The starting design is an 84-residue minibinder that lays its strands across its target, a DUF5655 domain-containing protein from Bacteria candidate phyla, with a long loop and a helix extending the interface. All structures and binding changes here come from a computer model's assessment of predicted interfaces, and none is measured.

Target sequence: MWTCDKCKRIFKRAKQPHSCRSVPIEDHFKNKKKAKKIFDYLAGRIEKKAGKVKIISLPCCIHLFGIYDFLAALPKRESLEVRIAANRIIDSSRLVQSVPLSGKNYKNCFEITSEKEIDDEFIGWLRESYFLKPGN

Starting binder: GKLYEEAYKLLLENKKEDYEDGKLSVEFIVKDPETGLILIIIVSENKGEAYMMLMFGDLVDFTEEEMELIEIYFKAAVQIYKEL

The predicted pose of the binder on its target:
Amino acid sequence: MWTCDKCKRIFKRAKQPHSCRSVPIEDHFKNKKKAKKIFDYLAGRIEKKAGKVKIISLPCCIHLFGIYDFLAALPKRESLEVRIAANRIIDSSRLVQSVPLSGKNYKNCFEITSEKEIDDEFIGWLRESYFLKPGN
Amino acid sequence: GKLYEEAYKLLLENKKEDYEDGKLSVEFIVKDPETGLILIIIVSENKGEAYMMLMFGDLVDFTEEEMELIEIYFKAAVQIYKEL
């Protein structure tokens, strides 16, 4: 494990290529008040049901770290796009897209339009991701 | 170089543009044909500069060779972004 001294992101290998930039998290939510409410609820539910998270605000997106980077949130005007790392495709009609990463991991993408959609099923997937051990 | 030009062509063919609040963001989902490396690269604007990252790459144990290849893809992705 290696932590970049500039951006404080955690990587498997030292000097992994990345852009070392961050932005104030409020920049992501200008004119996106609905997404802000969904995000705050999401983060609160993760901390209550899984554990503490570190929030890293990148120019593209907001990332949540448990031990590892497990979730990306991308605010939209009327929704929050949530991308969840898992070692499987999350087989659900709610899944928008799943893309394999190198190794055994997948990016599972969801569109969340209200706090109600962060239900027990979704929280189960959040917990699975939060406790994910990196694949080899 | 040849690898850069091949990466550039592959990225260009697999870009997805997304406009939100007048800001361009481009996502690339590519598989390198030589190594099989799968990359998800996002390039977005911040304060007039392009920014890129490898989505969830923190969970992948890349080799030194793969990290060098990632640098080539990053350079090409930023160049494509600047041209849009």

The binder's strands cover target Leu58, Pro59 and Cys60, while its second helix rests on target Pro17. From the long loop, binder Phe56 nestles among target Phe70, Leu71, Ala72, Ala85 and Leu101. Acidic binder residues pair with target Lys32, Arg77, Arg83 and Lys107. Each step mutates the best binder so far, called the incumbent.

## Step 1: Positions 52, 53 and 59

What happens with leucine in place of Met52 and glutamine in place of Met53, both in strand 4, plus arginine in place of loop residue Leu59?

Result: Predicted binding is weaker, and the model cannot place the variant reliably. Met53 had touched target Leu58, Cys60 and His63, and Leu59 target Tyr68 and Pro134. Polar replacements may suit these surfaces less well, but no single mutation can be blamed.

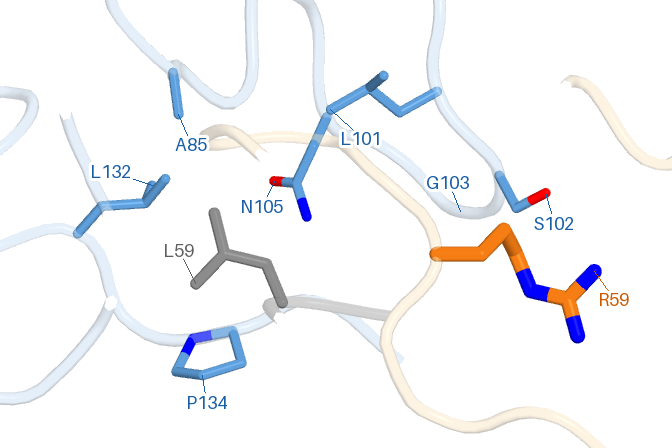
Arginine in place of Leu59, overlaid on the earlier pose near target Asn105 and Pro134, with the old side chain gray, the new one orange and target residues blue. In every panel, a dashed line is a polar contact in that particular model; a bond that most other predictions lack is treated as absent in the text.

## Step 2: Positions 46 and 62

How does the binder fare with tyrosine in place of both Asn46, in strand 3, and Phe62, in the loop?

Result: Predicted binding is much stronger, and this becomes the incumbent. Tyr46 gives up a hydrogen bond to target Arg21 but extends the packing from Arg21 and Pro59 to Val23 and Pro24. Tyr62 keeps phenylalanine's contacts with target Arg13 and Gln16. The broader packing is a plausible cause, though neither mutation is tested alone here.

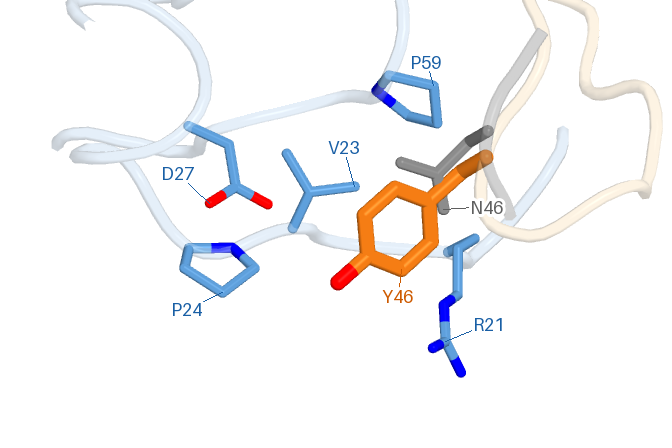
Tyrosine in place of Asn46, with target Arg21, Val23, Pro24 and Pro59.

## Step 3: Positions 20 and 62

What about tyrosine in place of Glu20, in strand 1, with asparagine in place of Tyr62?

Result: The pair is predicted to be severely damaging, leaving no dependable pose. The salt bridge to target Lys32 and the ring against target Gln16 are both removed, and either loss could matter.

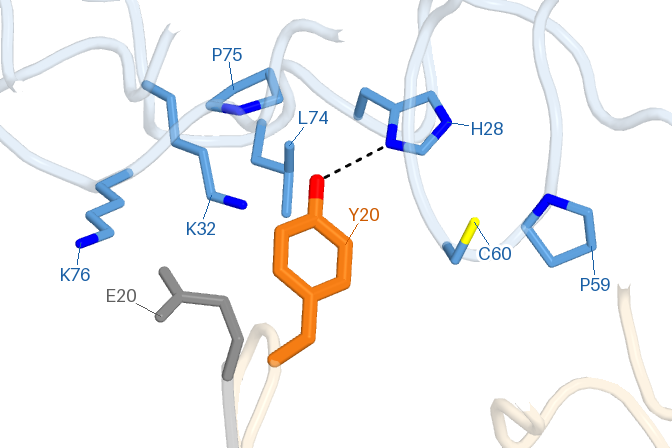
Tyrosine in place of Glu20, near target Lys32 and Lys76.

## Step 4: Position 71

Does asparagine in place of Glu71, in helix 2, make a difference?

Result: Predicted binding is essentially unchanged, so the incumbent stays. Either side chain rests on target Pro17, suggesting that this contact needs no charge.

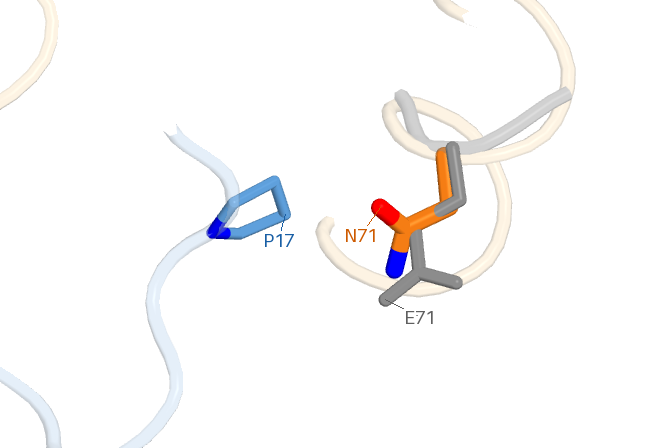
Asparagine in place of Glu71, beside target Pro17.

## Step 5: Position 67

On the same helix, what does tyrosine in place of Met67 do?

Result: Predicted binding is reduced. Tyrosine still touches target Arg13 and Gln16 and adds a hydrogen bond to the latter, but loses Pro17. Flexible methionine may follow this surface better than a rigid ring.

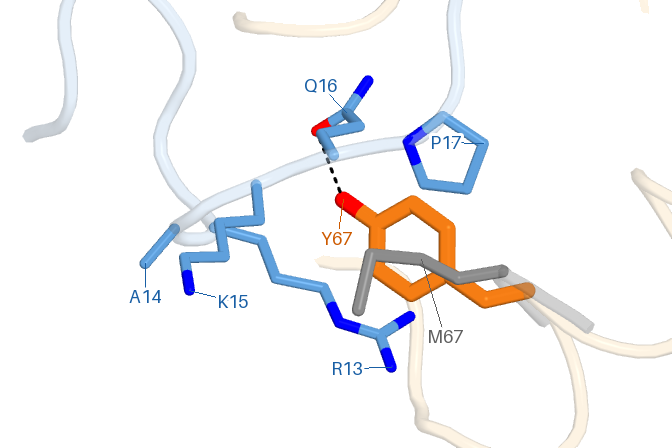
Tyrosine in place of Met67, with target Arg13, Gln16 and Pro17.

## Step 6: Positions 46, 59 and 70

What follows from aspartate in place of Tyr46, asparagine in place of Leu59 and glutamate in place of helix residue Ile70?

Result: By the model, this variant is far less likely to bind, and its placement is uncertain. Tyr46 had covered target Val23 and Pro24, Leu59 had met target Tyr68, and Ile70 target Pro17. Making them all strongly polar probably sacrifices too much hydrophobic contact.

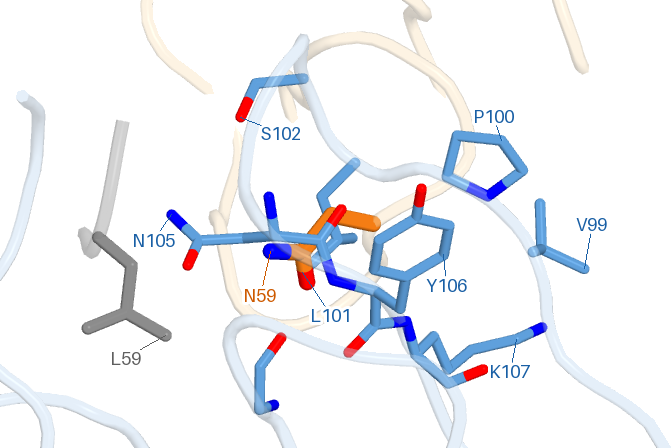
Asparagine in place of Leu59, superimposed on the earlier pose near target Leu101 and Asn105.

## Step 7: Position 46

And aspartate in place of Tyr46 on its own?

Result: Predicted binding is weaker. Aspartate forms a salt bridge with target Arg21 and keeps Pro59, but no longer reaches Val23 or Pro24, so coverage appears to outweigh charge pairing here. The drop is smaller than in step 6, implying that the other mutations there added harm.

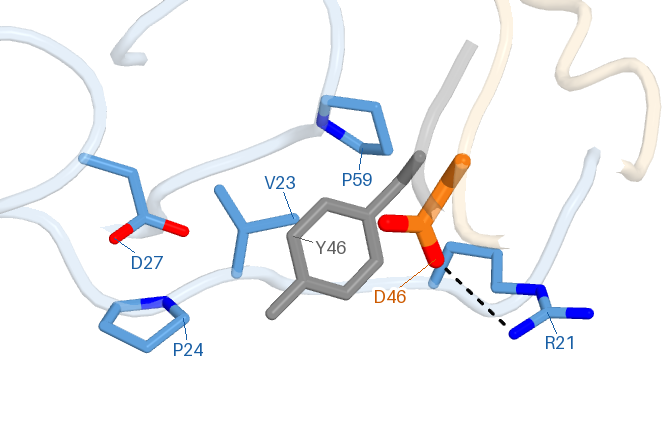
Aspartate in place of Tyr46, with target Arg21, Val23, Pro24 and Pro59.

## Step 8: Position 55

How does the loop respond to glutamate in place of Met55?

Result: The mutation is predicted to be damaging. Methionine lay against target His63, Ala72, Arg83 and Lys107, whereas glutamate offers only salt bridges to Arg83 and Lys107. Binder Ile42 and Ser44 also lose target Cys60. The charge pairing apparently fails to repay the lost packing.

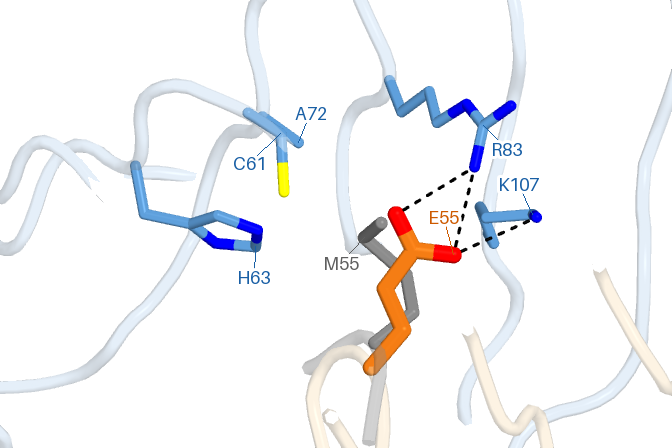
Glutamate in place of Met55, among target His63, Ala72, Arg83 and Lys107.

## Step 9: Position 52

What is the effect of proline in place of Met52, in strand 4?

Result: Predicted binding is improved, and Pro52 is carried forward. Proline, which has no amide hydrogen, loses the backbone-to-backbone hydrogen bond with target Ser19, though its backbone still bonds to that residue. The contacts do not explain the gain; proline may stiffen the strand in a suitable shape.

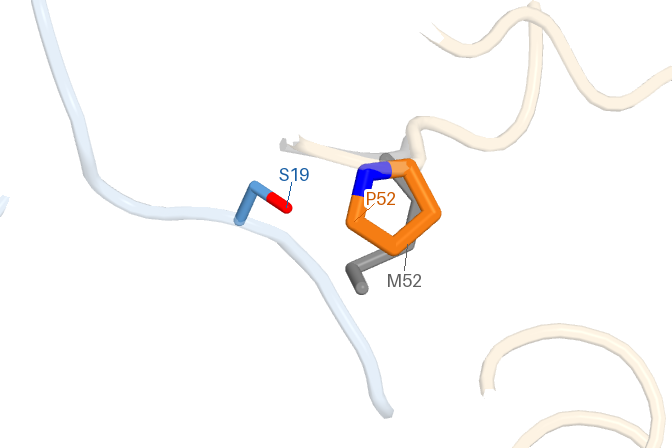
Proline in place of Met52, beside target Ser19.

## Step 10: Position 71

With Pro52 present, how does asparagine in place of Glu71 behave?

Result: It is again predicted to be tolerated, preserving the contact with target Pro17. The incumbent keeps Glu71.

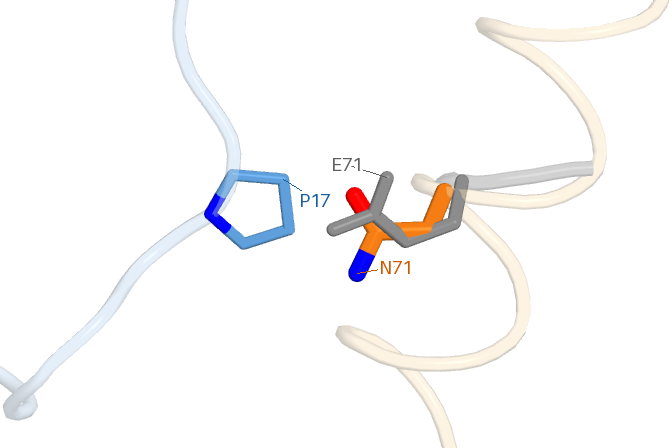
Asparagine in place of Glu71, next to target Pro17.

## Step 11: Position 53

What comes of glutamate in place of Met53, in strand 4?

Result: Predicted binding is about unchanged, and Met53 stays. Glutamate still lies against target Leu58 and Cys60, and trades His63 for a salt bridge with target Arg9. Gain and loss may roughly cancel.

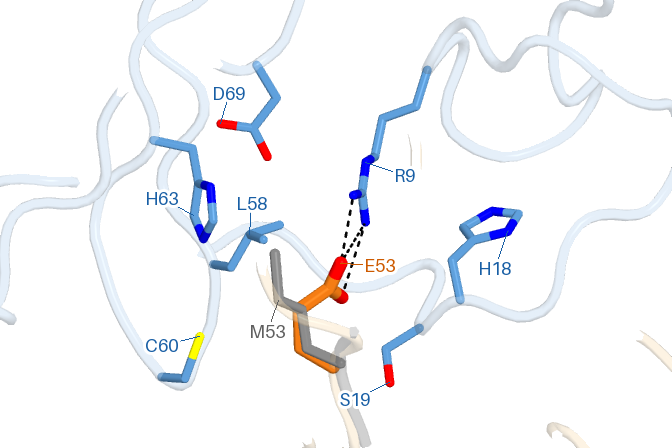
Glutamate in place of Met53, with target Arg9, Leu58, Cys60 and His63.

## Step 12: Positions 20, 21 and 67

How do asparagine in place of Glu20 and tyrosine in place of both loop residue Asp21 and Met67 work together?

Result: Predicted binding is reduced. Salt bridges to target Lys32 and Arg77 give way to hydrogen bonds with Asn31, Lys32 and the Pro75 backbone. Neutral residues may suit this basic patch less well, but Tyr67 was already unfavorable alone and could account for the drop.

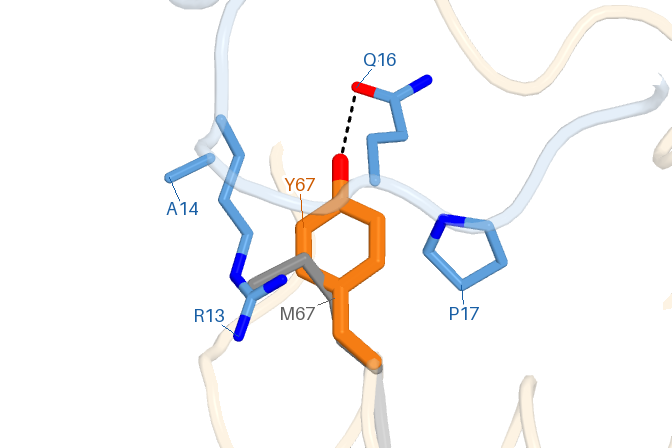
Tyrosine in place of Met67, near target Arg13, Gln16 and Pro17.

## Step 13: Positions 56 and 70

What happens with proline in place of Phe56 and arginine in place of Ile70?

Result: Predicted binding is far weaker, and no convincing arrangement emerges. Proline probably cannot fill the hydrophobic site around target Phe70, Ala85 and Leu101, and it may distort the loop. Arginine also puts a charge where isoleucine met target Pro17, so the cause is not isolated.

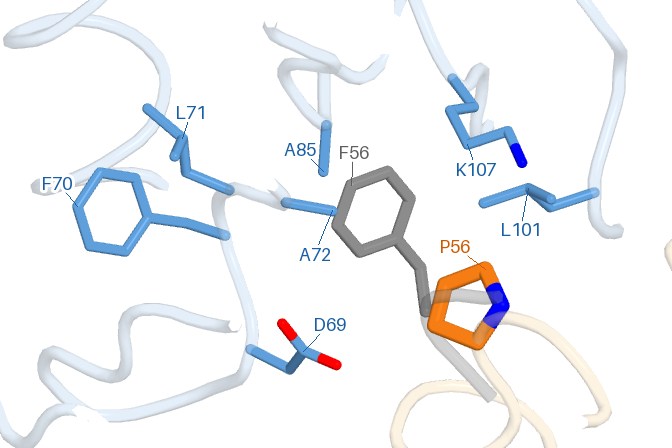
Proline in place of Phe56, with target Phe70, Ala72, Ala85 and Leu101.

## Step 14: Position 40

In strand 3, what does aspartate in place of Ile40 bring?

Result: The mutation is predicted to be advantageous and joins the incumbent. Isoleucine's packing against target Val99, Leu101 and Lys107 is exchanged for a salt bridge with Lys107. Unlike at position 55, pairing with this lysine seems worth more than the packing it replaces.

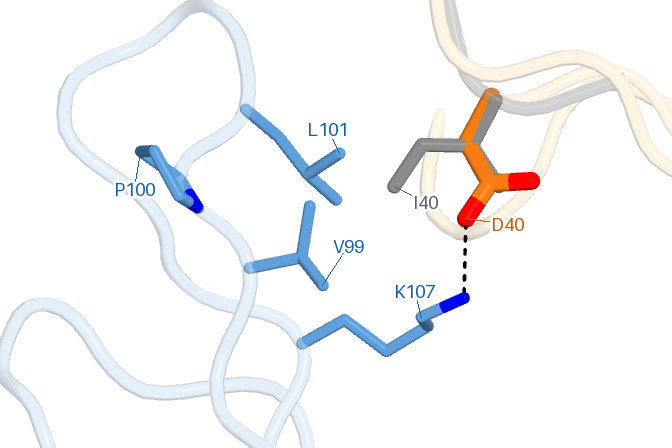
Aspartate in place of Ile40, with target Val99, Leu101 and Lys107.

## Step 15: Positions 27 and 63

What about glutamine in place of Glu27, in strand 2, with glutamate in place of loop residue Thr63?

Result: The variant is less likely to bind, by the model. Glu27's salt bridges to target Arg83 and Lys107 fade to glancing contact. Position 63, previously without a stable partner, now pairs with target Arg13, which seemingly does not compensate.

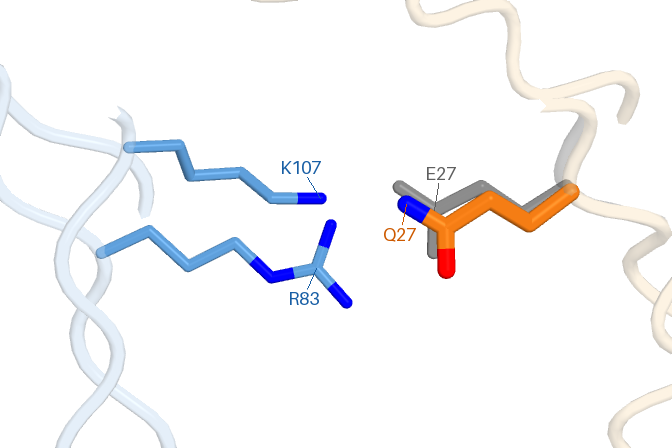
Glutamine in place of Glu27, beside target Arg83 and Lys107.

## Step 16: Positions 20, 21 and 37

What follows from aspartate in place of Glu20, glutamate in place of Asp21 and glutamine in place of Leu37, in strand 3?

Result: The set is predicted to be tolerated, but is not kept. Between them, the swapped acids still pair with target Lys32 and Arg77, suggesting that charge matters more than length. Leu37 only grazed target Ser102, and glutamine makes no lasting contact.

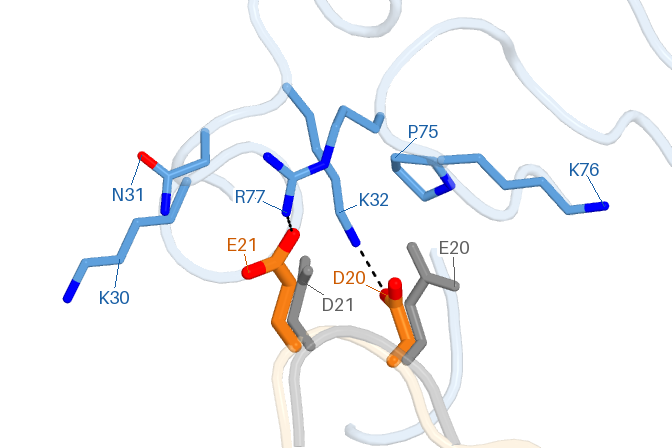
Aspartate in place of Glu20 and glutamate in place of Asp21, near target Lys32, Lys76 and Arg77.

## Step 17: Positions 36, 59 and 74

How does the binder fare with tyrosine in place of Gly36 in strand 3, glycine in place of Leu59, and serine in place of Phe74 in helix 2?

Result: Predicted binding is stronger, and all three are kept. Position 36 still only brushes target Ser102, Gly59 gives up packing against target Tyr68 and Leu132, and Ser74 leaves target Pro17, none of which explains the gain. Glycine may let the loop settle differently, since binder Phe56 and Asp58 gain backbone hydrogen bonds to target Asn105 and Lys12, respectively. Credit cannot go to any one mutation.

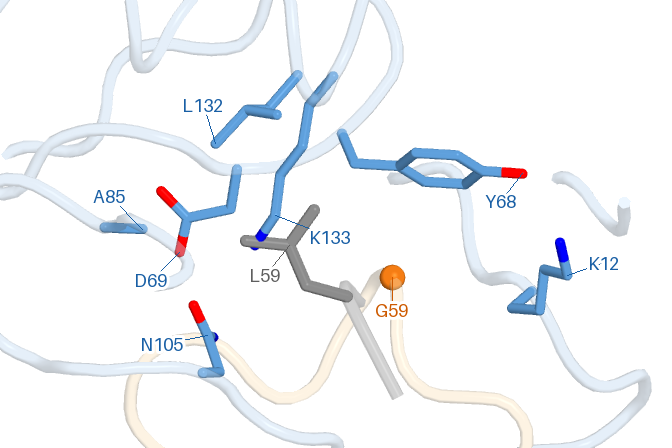
Glycine in place of Leu59, near target Lys12, Tyr68, Asn105 and Leu132.

## What this target wants

The best design comes from step 17 and is predicted to bind far more strongly than the start. It carries Tyr36, Asp40, Tyr46, Pro52, Gly59, Tyr62 and Ser74.

Final binder: GKLYEEAYKLLLENKKEDYEDGKLSVEFIVKDPETYLILDIIVSEYKGEAYPMLMFGDGVDYTEEEMELIEIYSKAAVQIYKEL

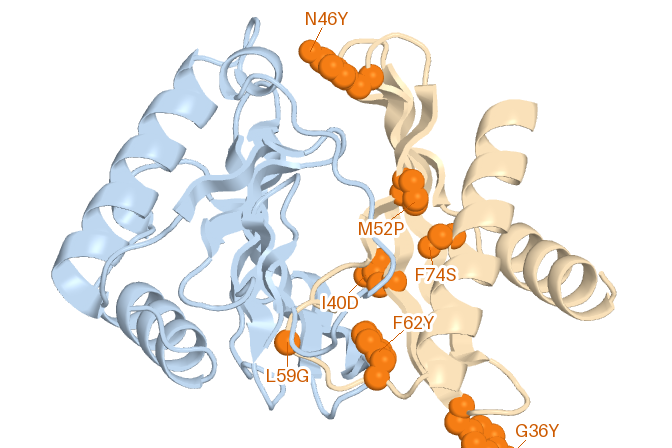
The whole final complex, with the target pale blue, the binder pale orange and side chains that differ from the start as orange spheres.

The predictions favor hydrophobic packing bordered by well-placed acids. On the binder, that means a large nonpolar residue like Phe56 in the site around target Phe70 and Leu101, an aromatic ring at 46 reaching target Val23 and Pro24, and flexible methionines at 55 and 67. Binder Tyr62 and Ile70 cover target Gln16 and Pro17. Acids at binder positions 27 and 40 suit the patch formed by target Arg83 and Lys107, while those at 20 and 21 suit target Lys32 and Arg77.

The model also favors proline at binder position 52 and, in combination with Tyr36 and Ser74, glycine at 59. It accepts glutamate at 53 and asparagine at 71. It argues against acids at 46 or 55, tyrosine at 67, and combinations that neutralize the paired acids or remove the rings at 56 or 62. For this target, each new salt bridge needs weighing against the packing it displaces.